Reshaping a nanobody interface on gamma-glutamylcyclotransferase

The surface this nanobody covers on its target, a gamma-glutamylcyclotransferase from Gammaproteobacteria, is built mostly from loops. A proline, a tryptophan, a methionine and a tyrosine offer largely nonpolar packing, while charged side chains and backbone groups offer polar partners. All structures and binding effects described here are inferred by computation, not observed in experiments.

Target sequence: MTIRVAVYGTLKKGLSNAHYLEHAHYLGTDCLTDIVLYDLGPWPGARLEASLGIDVEVYEIDTNQLQQLDELEDYDAIEPRNGMYDRIQIETRFGLAWVYLYLLPVEGRPRICSGGWLPGEGRDHRNMNDMEETTI

Starting nanobody: QVQLQESGGGLVQAGGSLRLSCAASGTTVENTYAGWYRQAPGKEREFVATIWGEDKIDYADSVKGRFTISRDNAKNTVYLQMNSLKPEDTAVYYCAVSPDLDRPKLYWGQGTQVTVSS

Predicted structure:
């Protein structure tokens, strides 16, 4: 059975968790208007809210890979409200794909309504040491 | 095994100050993700402040300029200094830590009550 995931955060190519998808079949990019991102500090979280388009990478994965992503995202399959992320199927140009949705409160967090989570847009901890200029 | 113990809550008059402490064991607080959340009766838990990585700090808009998050790596403790307290700050305050900046999993303390009287 084919399983797809659309990723918007630290799982994207070149970011801190990209290795989880190193052996997955990359299908391409999409732009999802069904989600908005919130900047949670070292990682983002998506909510089902209309946006101007959030950039995602879509991968074909197997059951073991999905289980590893669920562990990473603290998804609780029995009672999702007990974990930090839920997941739902969202239509992409490659078919239905799993998207992780952040469950904790987002009031007061910066909203990202277009584009995505890239080095320098979110505060990816790996990229802060690569700042082009030192102010000290 | 990560364990977090909050302390420093209590009853205070509006305009007063409290300092909350969160002592961690089973993890360090240095170069981790740590934060404070709060939950008032009948409301959902809400973000207050986080400190993560090499001293990156975020605050909820409602507490900016009044609250200061900090950590003492030698004591393995995260603090929340709360000044100019208002009745709407009344809540149970929870410490949360993610030991690994690459993994969003949070570990939670038991909470400490803060009550601000008018």
């Amino acid at each position: 059975m084919t399983i797809r995931v659309a990723v918007y955060g630290t799982l994207k190519k070149g970011l801190s968790n990209a290795h989880y998808l190193e052996h997955a079949h990359y299908l391409g990019t999409d732009c999802l208007t069904d989600i908005v991102l919130y900047d949670l500090g070292p990682w983002p979280g998506a909510r089902l809210e209309a946006s101007l388009g959030i950039d995602v990478e879509v991968y074909e994965i197997d059951t073991n890979q999905l289980q590893q992503l669920d562990e990473l995202e603290d998804y609780d399959a029995i009672e999702p409200r007990n974990g930090m992320y839920d997941r739902i199927q969202i239509e992409t140009r490659f078919g239905l794909a799993w998207v992780y949705l952040y469950l904790l409160p987002v009031e007061g967090r910066p909203r990202i309504c277009s584009g995505g989570w890239l080095p320098g847009e979110g505060r990816d901890h790996r990229n802060m040491n690569d700042m082009e200029e030192t102010t000290i | 095994q990560v364990q977090l113990q909050e302390s420093g809550g209590g009853l205070v008059q509006a305009g007063g100050s409290l300092r909350l402490s969160c002592a961690a064991s089973g993890t360090t607080v240095e170069n981790t993700y740590a934060g404070w959340y709060r939950q008032a009766p009948g409301k959902e838990r809400e973000f207050v402040a986080t400190i993560w990585g090499e001293d990156k700090i975020d605050y909820a808009d409602s507490v900016k300029g009044r609250f200061t998050i900090s950590r003492d790596n030698a004591k393995n403790t995260v603090y929340l200094q709360m000044n100019s307290l208002k009745p709407e700050d009344t809540a149970v305050y929870y410490c949360a830590v993610s030991p690994d900046l690459d993994r969003p999993k949070l570990y939670w303390g038991q909470g400490t009550q803060v009550t601000v009287s008018s």

Residues are numbered sequentially along each chain, not by an antibody scheme. At the start, the binder's CDR3 loop lies against target P42, W43, M84 and Y85, CDR1 and CDR2 also meet P42, and the framework reaches target L104 and R109.

1. The first variant changes S to G at position 98 and L to G at position 101, and is predicted to impair binding. In CDR3, S98 loses its light touch on target W43, and L101's packing against target P42 and H125 gives way to a graze of W43. Binder D102 also loses its hydrogen bond to H125. Two glycines probably cost both contact surface and loop stiffness.

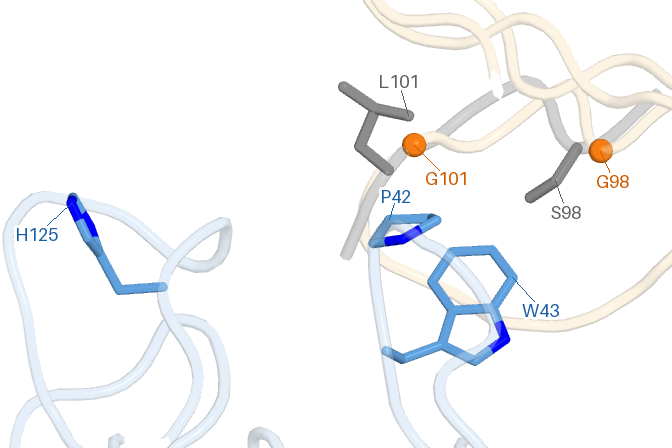
S to G at position 98 and L to G at position 101, with old side chains gray, new ones orange, and target P42, W43 and H125 blue. Each close-up shows one of several predicted models, with close polar atoms joined by dashes; only those that persist from model to model count as bonds in the text.

2. With T to Q at position 50, in CDR2, the modelled interaction gets stronger. Threonine hardly reaches target R109, whereas the longer glutamine hydrogen bonds to both R109 and the backbone of target L40. That apparently outweighs losing binder Y33's bond to R109 and the CDR3 contacts with target H125. Q50 is carried forward.

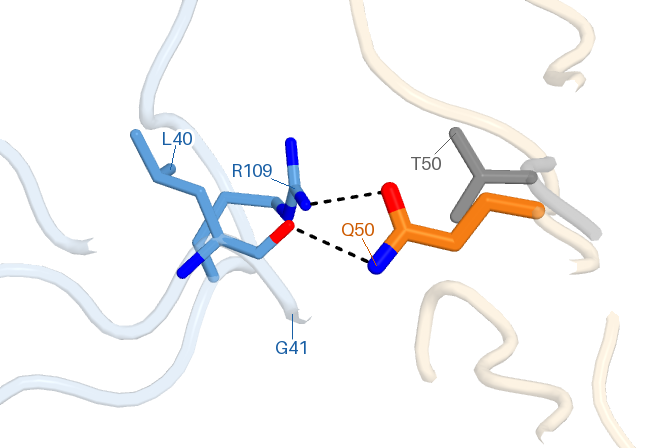
T to Q at position 50, beside target L40, G41 and R109.

3. Combining D to Q at position 102 with P to W at position 104 is predicted to impair binding severely. Q102 rests against target S16 but loses a backbone hydrogen bond to target N17. W104 keeps proline's contacts with target W43 and Y85 and trades M84 for E73. The binder shifts, and its K105 loses a salt bridge to target D74, perhaps because the bulky indole needs room.

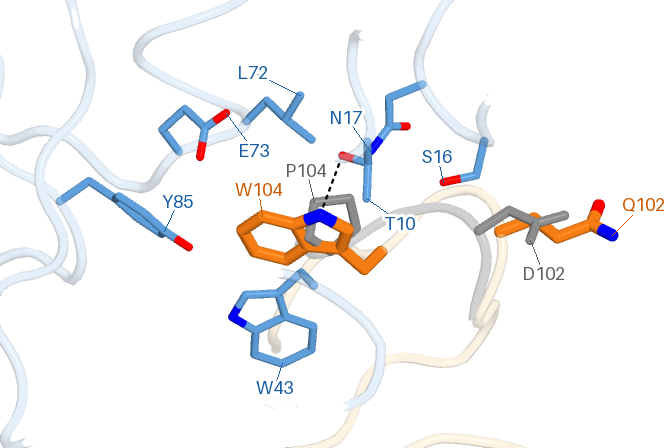
P to W at position 104 and D to Q at position 102 near target S16, N17, W43 and Y85, with the old binder overlaid on the new pose.

4. Next come P to V at position 104 and L to Y at position 106, and the modelled interaction gets much weaker. V104 also exchanges target M84 for E73, while Y106 keeps M84 and adds target W43. The binder moves, and its R103 loses a hydrogen bond to target Y20. Either substitution could be responsible.

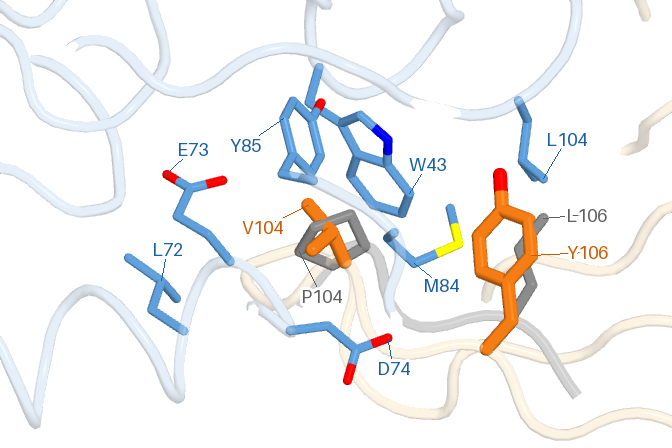
P to V at position 104 and L to Y at position 106, with target W43, E73, M84 and Y85.

5. Changing K to L at position 105 weakens the modelled interaction. Leucine still lies against target D74 but cannot form lysine's salt bridge. Binder Y37 gains a hydrogen bond to target R109, yet the lost charge pair in CDR3 seems to matter more.

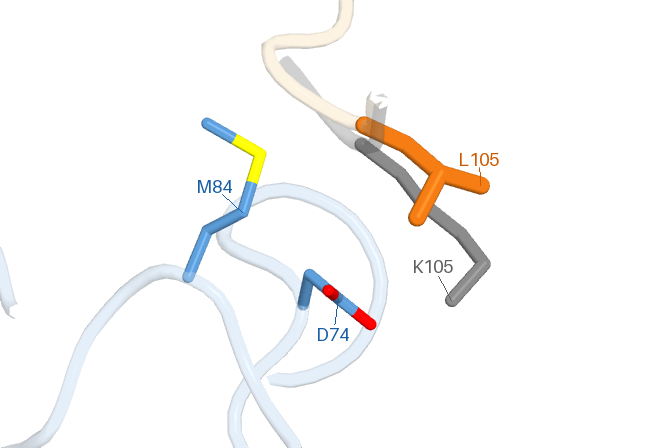
K to L at position 105, next to target D74 and M84.

6. The substitution D to P at position 100 is predicted to impair binding. Aspartate only brushes target W43, and proline makes no lasting contact, so contacts explain little. Proline's restricted backbone may suit this part of CDR3 poorly.

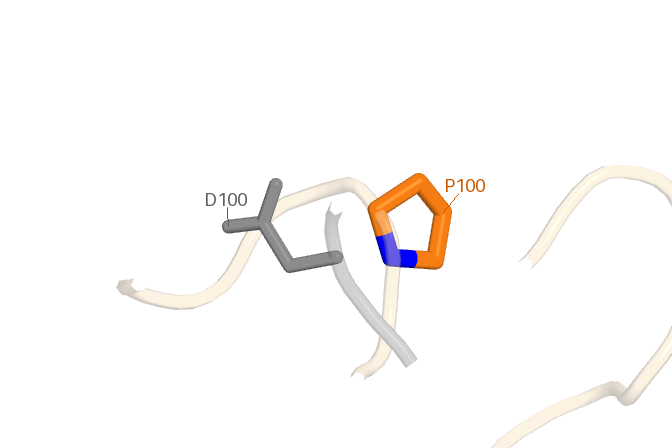
D to P at position 100, with no target residue close enough to draw.

7. After S to M at position 98, the modelled interaction is far weaker. Methionine packs against target W43 and M84, where serine only grazed W43, and binder Y37 gains target P105. However, binder P104 stops packing against W43, and binder K105 against target D74. The longer side chain may win its contacts at its neighbours' expense.

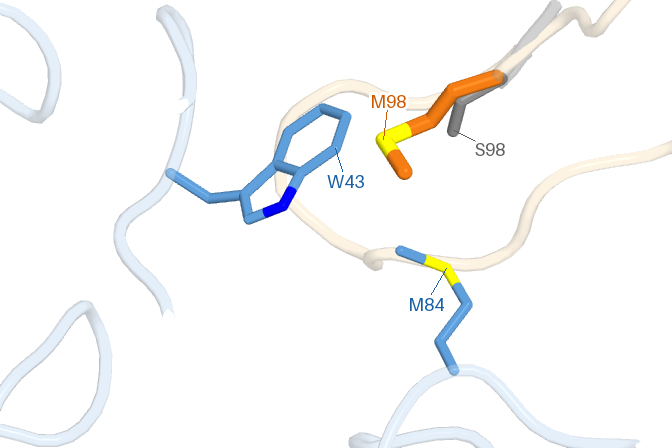
S to M at position 98, with target W43 and M84.

8. This variant pairs Y to W at position 33 with I to P at position 57, and the modelled interaction gets weaker. In CDR1, either ring lies against target P42 and W43. Position 57 in CDR2 has no stable contact before or after, and binder Y37 gains target P105. These contacts do not account for the decline.

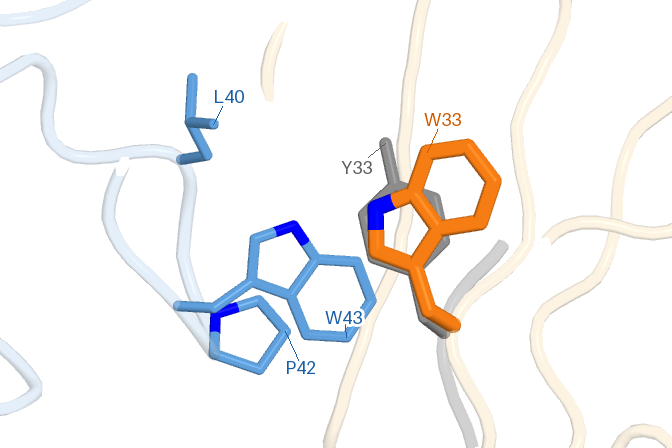
Y to W at position 33, near target L40, P42 and W43.

9. Together, L to R at position 101 and P to K at position 104 are predicted to impair binding greatly. K104 keeps proline's packing partners and adds a salt bridge to target E73 and a backbone-to-backbone hydrogen bond with target L72. But R101 gives up target P42 and merely skims W43, while binder R103 loses its bond to target Y20. Attractive contacts at one position need not make a better variant.

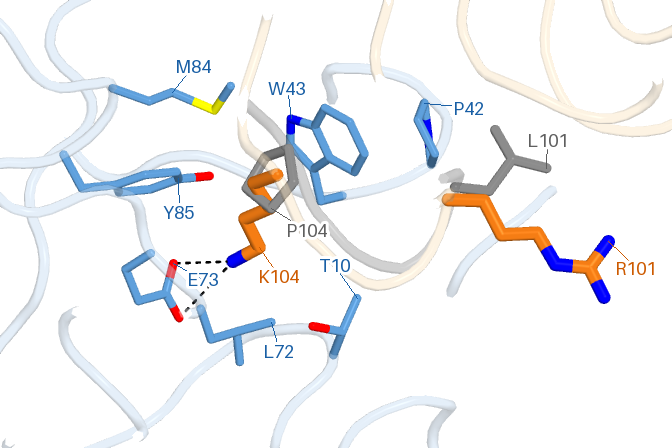
P to K at position 104 and L to R at position 101, with target P42, W43, L72 and E73.

10. The modelled interaction becomes much weaker with Q to Y at position 50. The ring packs against target G41 and R109, but glutamine's hydrogen bonds to R109 and the L40 backbone vanish and the binder shifts. This site appears to prefer a slim, flexible amide that can both donate and accept hydrogen bonds.

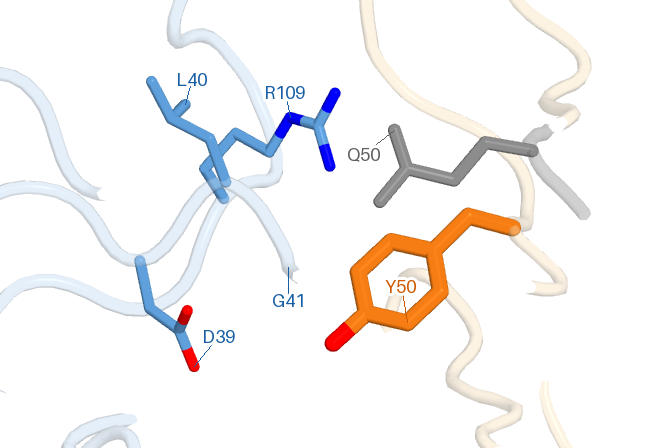
Q to Y at position 50, beside target D39, L40, G41 and R109.

11. Together, D to R at position 58 and R to K at position 103 are predicted to improve binding. In CDR2, D58 only grazes target G41, whereas R58 forms a salt bridge with target D39 and hydrogen bonds to its backbone, despite the like charge of target R109 nearby. K103 swaps a hydrogen bond to target Y20 for packing against L72. The D39 pairing is a plausible cause, though neither substitution is tested alone. Both are kept.

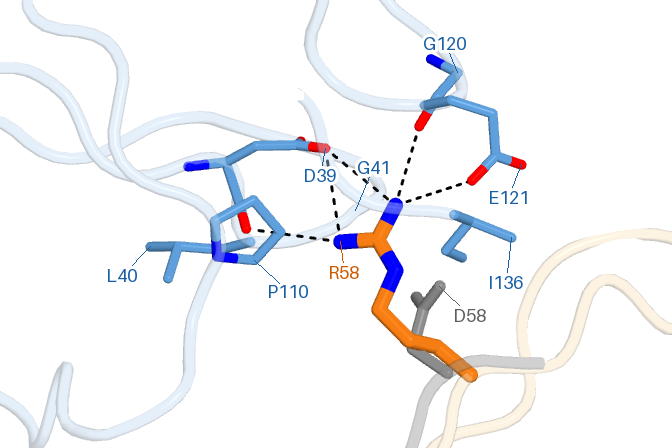
D to R at position 58, with target residues including D39, L40, G41 and E121.

12. With P to R at position 104, the modelled interaction gets weaker. In the best design so far, proline packs against target W43 and Y85. Arginine adds target L72, E73 and M84, with a hydrogen bond to T10, a backbone bond with L72 and a salt bridge to E73. The binder shifts and its K105 stops packing against target D74, but the contacts alone do not explain the loss.

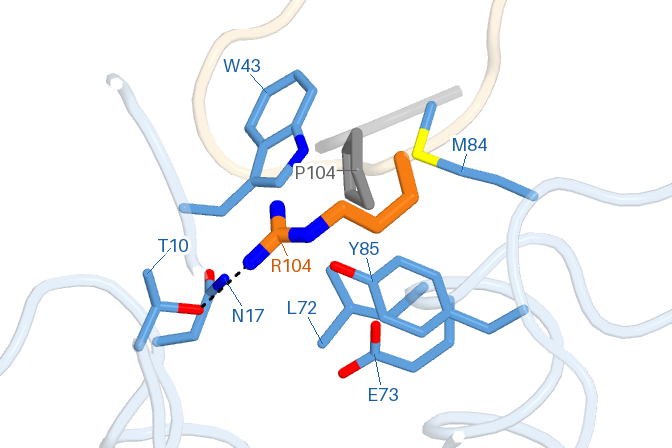
P to R at position 104, among target T10, W43, L72, E73, M84 and Y85.

13. The substitution S to V at position 98 is predicted to impair binding sharply. Serine by now packs against target W43, as does valine. Around it, binder D102 loses a hydrogen bond to target S16 and binder P104 trades target Y85 for M84, while binder Y37 and L101 gain target P105 and W43 respectively. The branched side chain may unsettle this arrangement of CDR3.

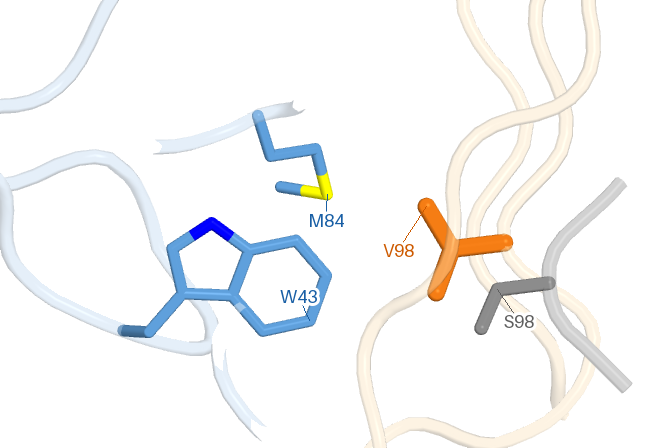
S to V at position 98, with target W43 and M84.

14. Changing K to R at position 56 leaves predicted binding about the same. Lysine has no persistent contact, and arginine reaches from CDR2 to target H125. That contact seems to add little, and K56 stays.

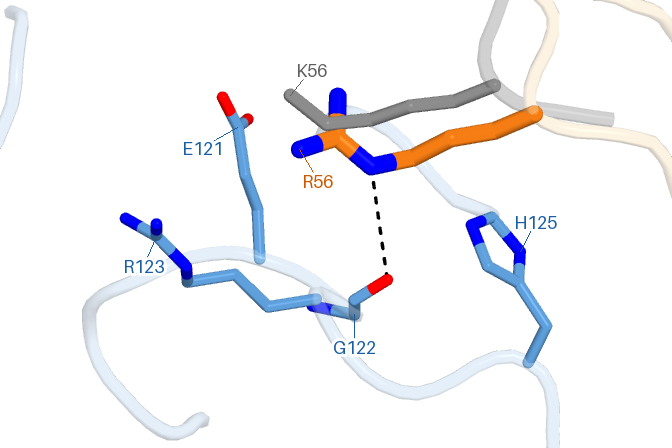
K to R at position 56, near target E121, G122, R123 and H125.

15. With D to S at position 102 and P to A at position 104, the modelled interaction gets far weaker. S102 retains the backbone hydrogen bond to target N17 but loses the bond to S16. A104 keeps target W43 and exchanges Y85 for M84. Smaller side chains and the loss of proline's rigidity may both contribute.

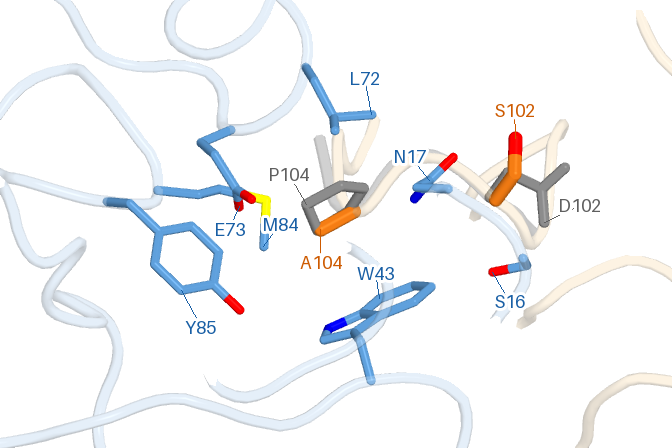
P to A at position 104 and D to S at position 102, with target S16, N17, W43, M84 and Y85.

16. Combining S to V at position 98 with P to R at position 104 is predicted to improve binding, although each was unfavorable alone. V98 stays against target W43. R104 again extends proline's packing to target L72, E73 and M84 and bonds to T10 and the L72 backbone, now without the E73 salt bridge. The binder resettles: its L106 gains a backbone hydrogen bond to target D74 and packing against target L104, and its Y37 meets target P105. Binder Y33 loses target P42, binder D102 its bond to target S16, and binder K105 its packing against D74. The pair seems to allow a fit that neither reaches separately, and both are carried forward.

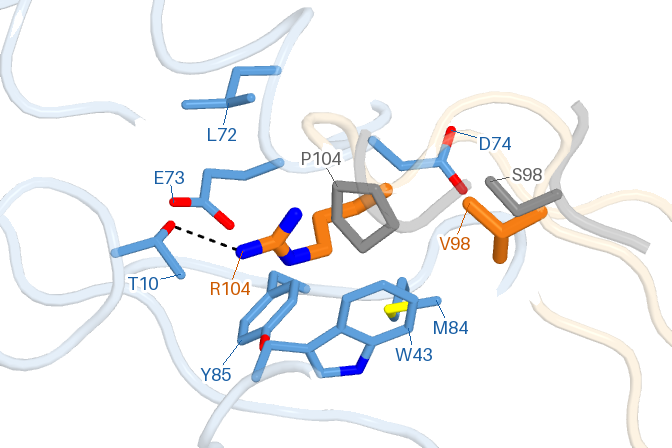
P to R at position 104 and S to V at position 98, with target T10, W43, L72, D74 and M84.

17. This variant changes G to Q at position 53 and R to K at position 104, and the modelled interaction weakens. Position 53 makes no lasting contact either way. K104 gains a salt bridge to target E73 but loses the T10 hydrogen bond and L72 packing. Binder Y33, D102 and K103 lose contacts with target W43, N17 and L72 respectively, though binder L101 gains W43. Arginine's broader head group may matter, but an effect of Q53 cannot be excluded.

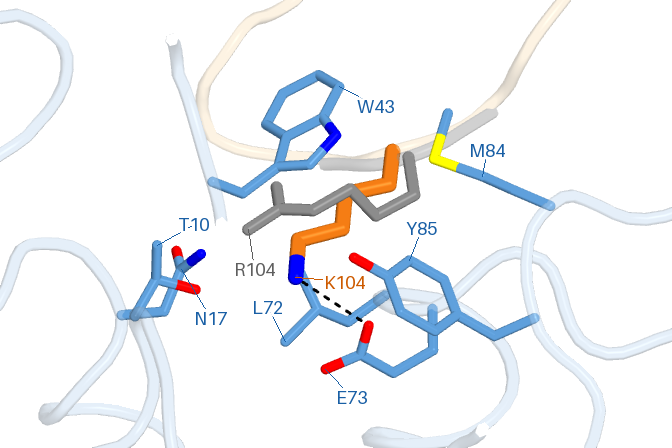
R to K at position 104, among target T10, N17, W43, L72 and E73.

The best design overall is variant 16, predicted to bind far better than the start. It carries T to Q at position 50, D to R at position 58, S to V at position 98, R to K at position 103 and P to R at position 104, and its interface is modelled with confidence.

Final nanobody: QVQLQESGGGLVQAGGSLRLSCAASGTTVENTYAGWYRQAPGKEREFVAQIWGEDKIRYADSVKGRFTISRDNAKNTVYLQMNSLKPEDTAVYYCAVVPDLDKRKLYWGQGTQVTVSS

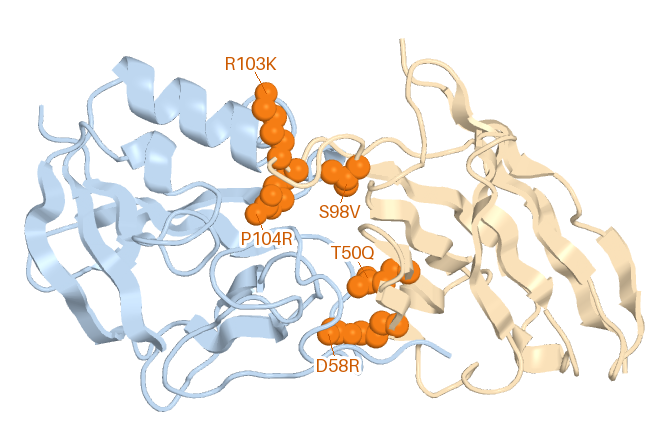
The final complex, with the target pale blue, the binder pale orange and side chains that differ from the start as orange spheres.

The predictions favor a CDR3 that covers target W43, M84 and Y85 and makes polar bonds around them. Arginine at binder position 104 does both, but is favored only alongside valine at 98. Binder K105 supplies a positive charge for target D74, and binder L106 supplies nonpolar packing. In CDR2, the predictions favor glutamine at 50 for the target's L40 backbone and R109, and arginine at 58, tested together with lysine at 103, for target D39. Binder aromatics Y33, Y37, F47, W52 and W108 complete the interface.

The predictions disfavor tyrosine at binder position 50, methionine at 98, proline at 100, paired glycines at 98 and 101, and an uncharged leucine at 105. Positions 98 and 104 are best varied together, since extra contacts at either one alone do not bring stronger predicted binding.